The target is mitochondrial glutaredoxin-2 from Endopterygota.

Target sequence: MSSKKLDLVKKLIESDFVVIFSKTFCPHCNVTKNIFEDIDQNFTAIELDRRKDCEEIQKVLKRITGARTVPRVFVNGVFIGGASDVKELYENGDLLKYLNNYNRT

Starting nanobody, numbered sequentially along the chain: QVQLQESGGGLVQAGGSLRLSCAASGTPFSFLYAGWYRQAPGKERELVAGISIVDRANYADSVKSRFTISRDNAKNTVYLQMNSLKPEDTAVYYCAAGRSASPGAGYWGQGTQVTVSS

Co-folded model of the target and the binder:
């Protein structure tokens, strides 16, 4: 894995307070986006299926998160999980707690 | 398999400083969220500080401005610099790491005792 792609992925992770690595037609990704919309939280979606470097980014995501599947969700540079993890946090009422604990700087 | 080993605990007078270290074998910290937790007698384990794969730190309110988490990827080590220590900081401090902020899915060290005398 080249250090250039790791650096790129780190820059993408840092590009917004909430960053979702996504594919445009993925149902799990859409559910995850809807959760953030429901709580009025802006996010940046990185639509991997629209990128030529999709495979390379997914390899980096597998290495840094443990899976190449989408979505991969980051809040203030912290990986918080995939779709099921975000759904659990939302249903438990813990998602807003996570967002409040990670202030934008 | 990732293994974490804490060091740097001990006895210190109030107002003093300590630096805790956590060395990892296996997965480099550059790919992990890492953090320090503490547990005082009779209390639940609580997050003290965390550091993301992009070196963004987060802190419990009780230690903000006094403690600093940092990472040295070349040494595969995470540090907790603890300044202006108070008796209330007395606890066993645990290093934890994983690919997410979720502590249940990660790895834990055995802990190191920090005792702050008045």
């Amino acid at each position: 894995m080249s250090s250039k792609k790791l650096d790129l992925v780190k820059k993408l992770i840092e590009s917004d307070f909430v960053v979702i690595f996504s594919k445009t037609f993925c149902p799990h990704c859409n559910v995850t986006k809807n959760i953030f919309e429901d709580i009025d939280q802006n996010f940046t979606a990185i639509e991997l299926d629209r990128r030529k470097d999709c495979e390379e980014i997914q390899k980096v995501l597998k290495r840094i998160t443990g899976a190449r599947t989408v979505p991969r969700v980051f809040v203030n540079g912290v990986f918080i999980g995939g779709a099921s993890d975000v759904k659990e946090l939302y249903e438990n009422g813990d998602l807003l707690k996570y967002l409040n604990n990670y202030n934008r700087t | 398999q990732v293994q974490l080993q804490e060091s740097g605990g001990g006895l210190v007078q109030a107002g003093g400083s300590l630096r805790l270290s956590c060395a990892a074998s296996g997965t480099p910290f550059s790919f992990l969220y890492a953090g320090w937790y503490r547990q005082a007698p009779g209390k639940e384990r609580e997050l003290v500080a965390g550091i993301s794969i992009v070196d963004r730190a987060n802190y419990a309110d009780s230690v903000k401005s006094r403690f600093t988490i940092s990472r040295d990827n070349a040494k595969n080590t995470v540090y907790l610099q603890m300044n202006s220590l108070k008796p209330e900081d007395t606890a066993v401090y645990y290093c934890a790491a994983g690919r997410s902020a979720s502590p249940g899915a990660g790895y834990w060290g055995q802990g190191t005792q920090v005792t702050v005398s008045s």

All structures and effects here come from a structure prediction model, not from measurement, and real binding may differ.

Q: The starting nanobody is the first baseline. Its S52 sits against target G77 and V78, and N58 against Y102. S30 grazes target K10, and A101 grazes V78, F79, Y98 and Y102. What do S30T, S52G, N58Y and A101G do together?

A: The modelled interaction gets weaker, and the baseline stays. The mutant has no reliable pose. Two new glycines may loosen CDR2 and CDR3, but no single mutation can be blamed.

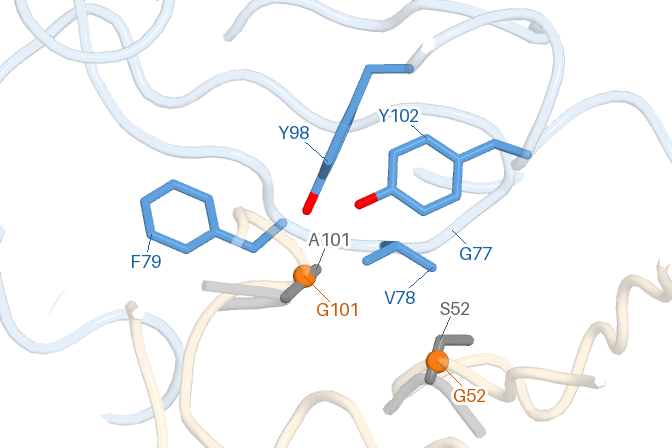
A101G and S52G near target G77, V78, F79 and Y98, with old side chains gray, new ones orange and target residues blue. These views use one predicted model apiece and draw its polar contacts as dashes; the description keeps to bonds found in a majority of the models.

Q: Binder R56 hydrogen-bonds to target N76. R99 bonds to the backbone of target R63 and lies on I64 and T65, S100 touches F79, and S30 grazes K10. How does a mutant with S30E, R56T, R99Y and S100T fare?

A: It strengthens the modelled interaction and becomes the baseline. E30 reaches target L6, T56 rests on N76 and bonds to its backbone, and T100 stays on F79. Y99 gives up the hydrogen bond but covers target I64, T65 and G66. A flat ring may suit that helix end better than a flexible, charged chain, though the gain belongs to the whole set.

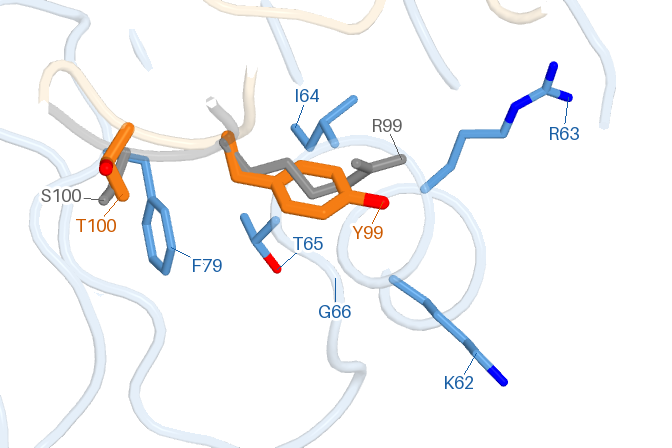
R99Y and S100T beside target R63, I64, T65, G66 and F79.

Q: In this baseline, S52 of CDR2 hydrogen-bonds to the backbone of target G77 and touches V78. What happens with S52F alone?

A: The modelled interaction becomes much weaker, so serine stays. No convincing pose is found. Phenylalanine cannot make the hydrogen bond, and its ring is probably too large for a spot so close to the target backbone.

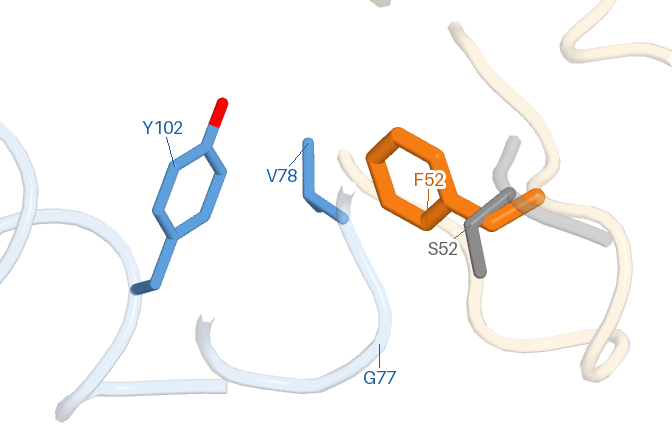
S52F beside target G77, V78 and Y102.

Q: Binder Y33 and S52 both touch target V78, with S52 also bonded to G77. N58 brushes target Y102, and Y99 covers I64 through G66. What follows from Y33Q, S52N, N58I and Y99R?

A: A weaker modelled interaction, which leaves the baseline in place. The mutant's placement is uncertain. Losing two aromatic rings could cost nonpolar contact, although arginine at 99 was compatible with the starting pose.

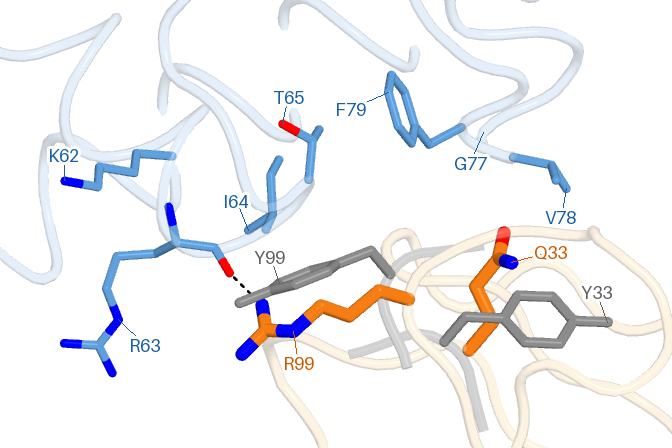
Y99R and Y33Q near target R63, I64, T65 and V78.

Q: F31 in the binder's CDR1 lies among target M1, L6, R63 and I64, and Y99 meets I64 too. What is the effect of F31Y with Y99N?

A: The modelled interaction weakens sharply, and neither mutation is kept. The model cannot settle on a pose. Tyrosine may push a hydroxyl into a largely nonpolar patch, while asparagine offers far less surface than the ring it replaces.

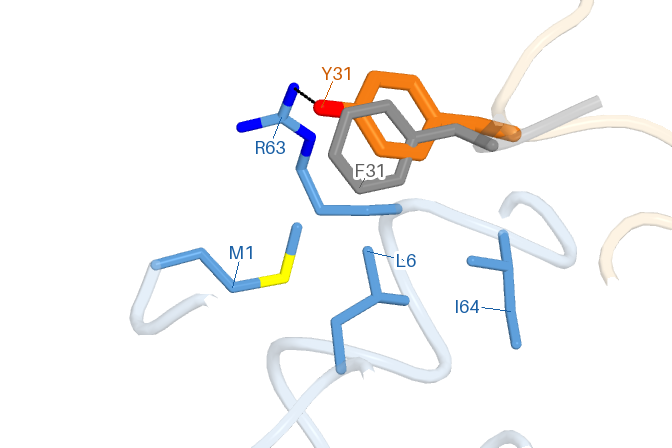
F31Y among target M1, L6, R63 and I64.

Q: Binder V54 nestles between K10, I13 and E14 of a target helix and G77 of a target loop. What does V54N do?

A: This one change makes the modelled interaction far weaker, and valine stays. No dependable pose remains. Although target K10 and E14 are charged, valine probably meets their hydrocarbon stems along with I13, where a polar amide would shed water without finding good partners.

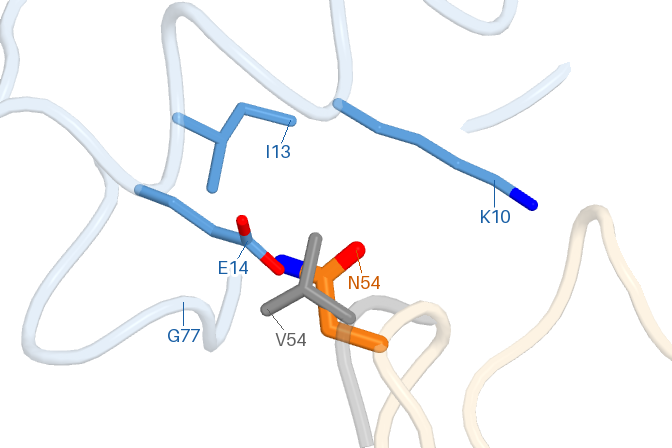
V54N beside target K10, I13, E14 and G77.

Q: Binder Y33 touches target V78, I53 and Y99 touch I64, and V54 lies by I13. How do Y33I, I53D, V54N and Y99S act together?

A: They greatly weaken the modelled interaction and are dropped. The pose is unresolved. V54N was damaging alone, so this says little about the others, though a charged aspartate seems a poor partner for target I64.

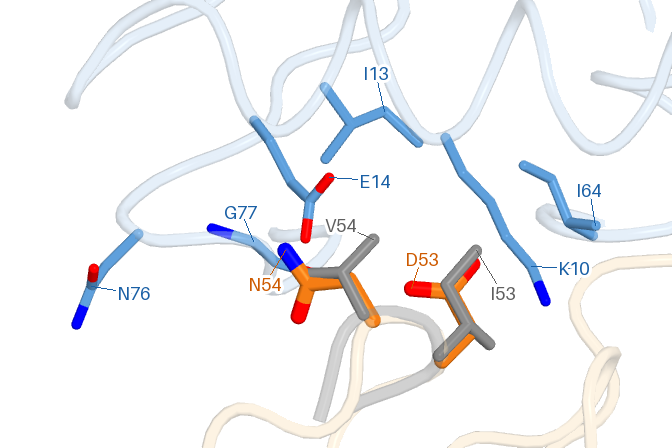
V54N and I53D, overlaid on the baseline's pose, near target K10, I13, E14 and I64.

Q: Binder T56 rests on target N76 and hydrogen-bonds to its backbone. What comes of T56L?

A: The modelled interaction is much weaker, so threonine remains. The mutant cannot be placed with confidence. Arginine and threonine differ widely in size, yet each bonded to target N76, which suggests that leucine lacks a needed polar group.

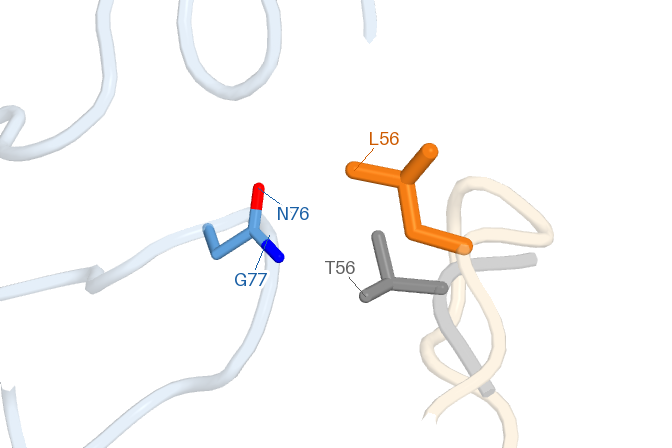
T56L next to target N76 and G77.

Q: Binder F31, I53 and Y99 all meet target I64, and Y33 meets V78. What about F31W, Y33P, I53L and Y99R?

A: The result is a far weaker modelled interaction, and the baseline holds. No trustworthy pose emerges. Tryptophan may crowd the patch around target L6, and proline may distort the binder's backbone, but their effects cannot be separated from the rest.

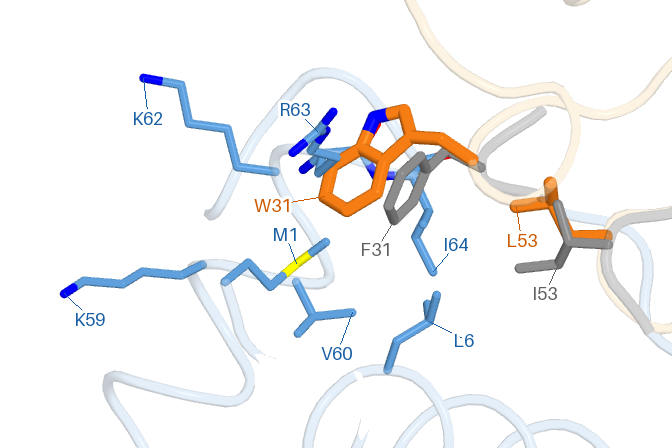
F31W and I53L, overlaid on the baseline's pose, near target L6, R63 and I64.

Q: Binder F31 covers the patch around target L6 and I64, and V54 the one around I13 and G77. What do F31G and V54P bring?

A: The modelled interaction gets much weaker, and both are discarded. There is no clear pose to inspect. Glycine removes the side chain from one patch, and proline may bend CDR2 away from the other.

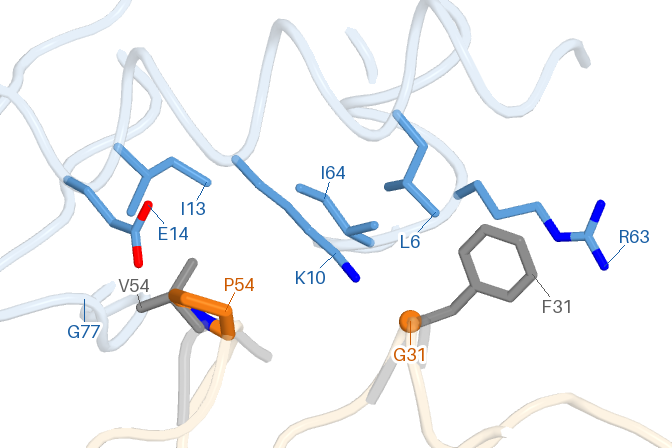
V54P and F31G, overlaid on the baseline's pose, near target L6, I13, I64 and G77.

Q: Binder I53 touches target I64, T56 bonds to N76, and N58 skims Y102, while G104 has no lasting contact. How does the mutant with I53L, T56R, N58K and G104A do?

A: Its modelled interaction is far weaker, so the baseline is unchanged. Its pose is uncertain. Arginine at 56 bonded to target N76 in the starting design, so the cause may lie in the combination, such as two positive charges added close together.

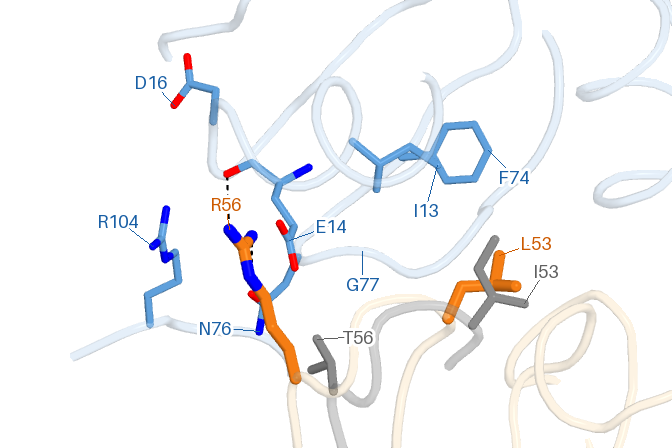
T56R and I53L near target I13, F74, N76 and G77.

Q: Binder F31 still contacts target M1, L6, R63 and I64. What does F31L do by itself?

A: The modelled interaction gets stronger, and this mutant becomes the baseline. L31 keeps target L6 and R63 but lets go of M1 and I64. Elsewhere, binder S52 settles against target G77 and E30 leaves L6. A smaller side chain that is still nonpolar may let the loops seat better, so touching more residues need not mean a better fit.

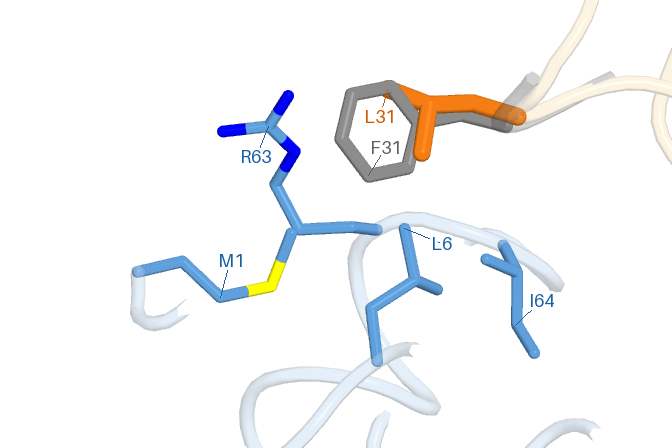
F31L among target M1, L6, R63 and I64.

Q: Binder P28 in CDR1 has no consistent contact, and A101 in CDR3 only brushes target V78 and Y102. What happens with P28D and A101P?

A: Together they give a stronger modelled interaction and are carried forward. D28 forms a salt bridge with target R63, P101 presses on V78 and Y98, and L31 regains I64. Proline adds nonpolar surface and may stiffen CDR3, while aspartate complements the arginine's charge. Either could account for the gain.

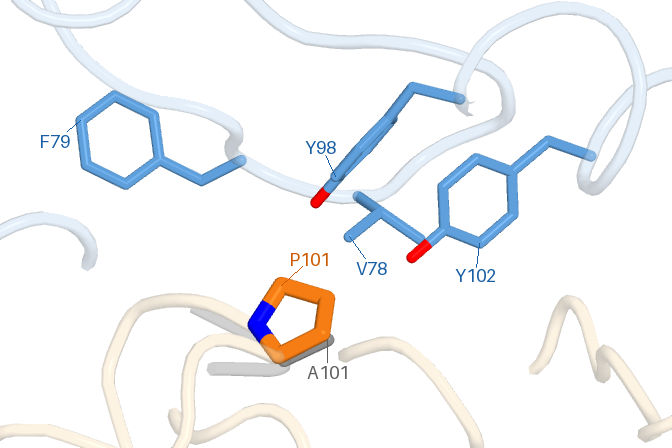
A101P beside target V78, F79, Y98 and Y102.

Q: Binder I53 lies on target I64, whereas A34, A57 and A105 make no regular contact. What is the outcome of A34V, I53L, A57T and A105R?

A: The modelled interaction strengthens, and all four join the baseline. L53 keeps target I64, the other three remain out of contact, and binder D28 now also leans on R63. The contacts do little to explain the gain. I53L appeared in two much weaker mutants, a reminder that a group's result is no verdict on each member.

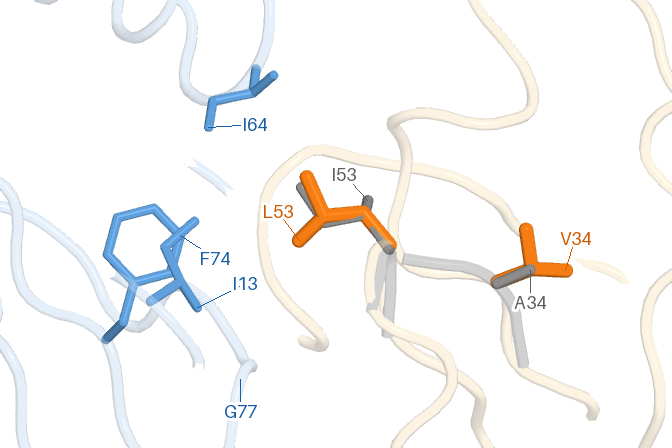
I53L and A34V near target I13, I64, F74 and G77.

Q: Binder D28 leans on target R63 and forms a salt bridge with it. What does D28Q do?

A: The modelled interaction is essentially unchanged, and the baseline keeps aspartate. Q28 loses the salt bridge and only grazes R63, so the charge pair appears dispensable. That hints, without proving, that A101P supplied more of the earlier gain than P28D.

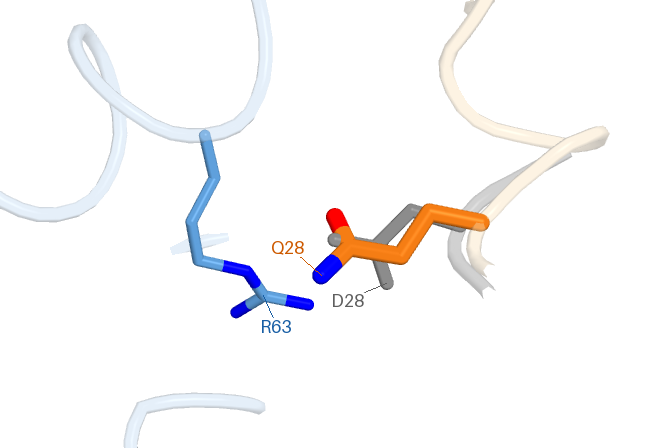
D28Q beside target R63.

Q: Binder L31 touches target L6, R63 and I64, and L53 also meets I64. Y33 lies on target V78, and V54 by I13. What do L31W, Y33E, L53Y and V54N do?

A: They leave the modelled interaction far weaker and are not kept. No credible pose is found. V54N alone could explain this, though two bulky rings near target I64 and a charge beside V78 may add to the loss.

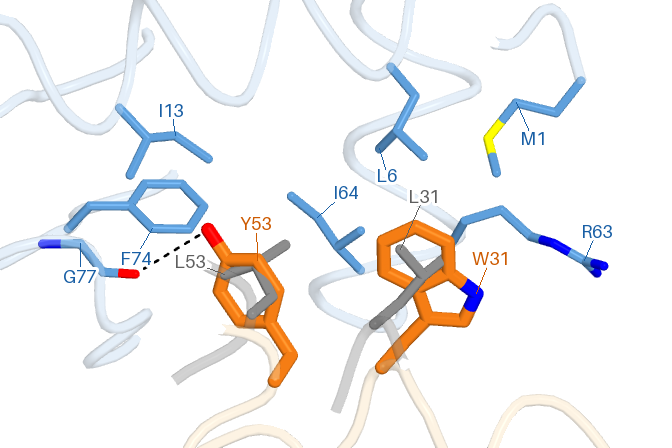
L31W and L53Y near target L6, I13, R63 and I64.

The best design overall is the baseline completed by A34V, I53L, A57T and A105R, which also carries P28D, S30E, F31L, R56T, R99Y, S100T and A101P. Its modelled interaction is far stronger than that of the starting nanobody, and its interface is predicted with confidence.

Final sequence: QVQLQESGGGLVQAGGSLRLSCAASGTDFELLYVGWYRQAPGKERELVAGISLVDTTNYADSVKSRFTISRDNAKNTVYLQMNSLKPEDTAVYYCAAGYTPSPGRGYWGQGTQVTVSS

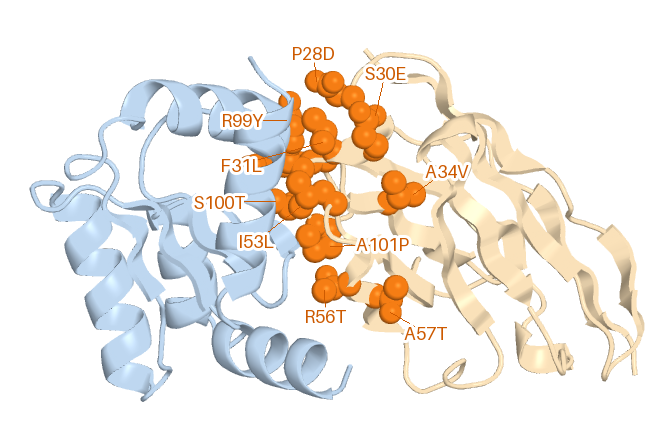
The final complex, with the target pale blue, the binder pale orange and side chains that differ from the start as orange spheres.

The predictions favor a binder that covers the target's nonpolar patches with side chains of well-matched size. Binder position 31 prefers leucine to phenylalanine against target L6, R63 and I64, with leucine at 53 also meeting I64. Valine at 54 suits the site formed by target K10, I13, E14 and G77. Over the target's strand, binder Y33 and P101 meet V78, Y99 spans I64 through G66 and F79, and T100 lies on F79 and I80, though these were only changed in groups.

Beside the target's N76–G77 loop, the predictions favor small polar residues: serine at binder position 52 and a hydrogen-bonding threonine at 56. A salt bridge from position 28 to target R63 looks optional. The clearest things to avoid are a bulky ring at 52, a polar amide at 54 and a purely nonpolar side chain at 56, since one such change was enough in each case to weaken the modelled interaction greatly.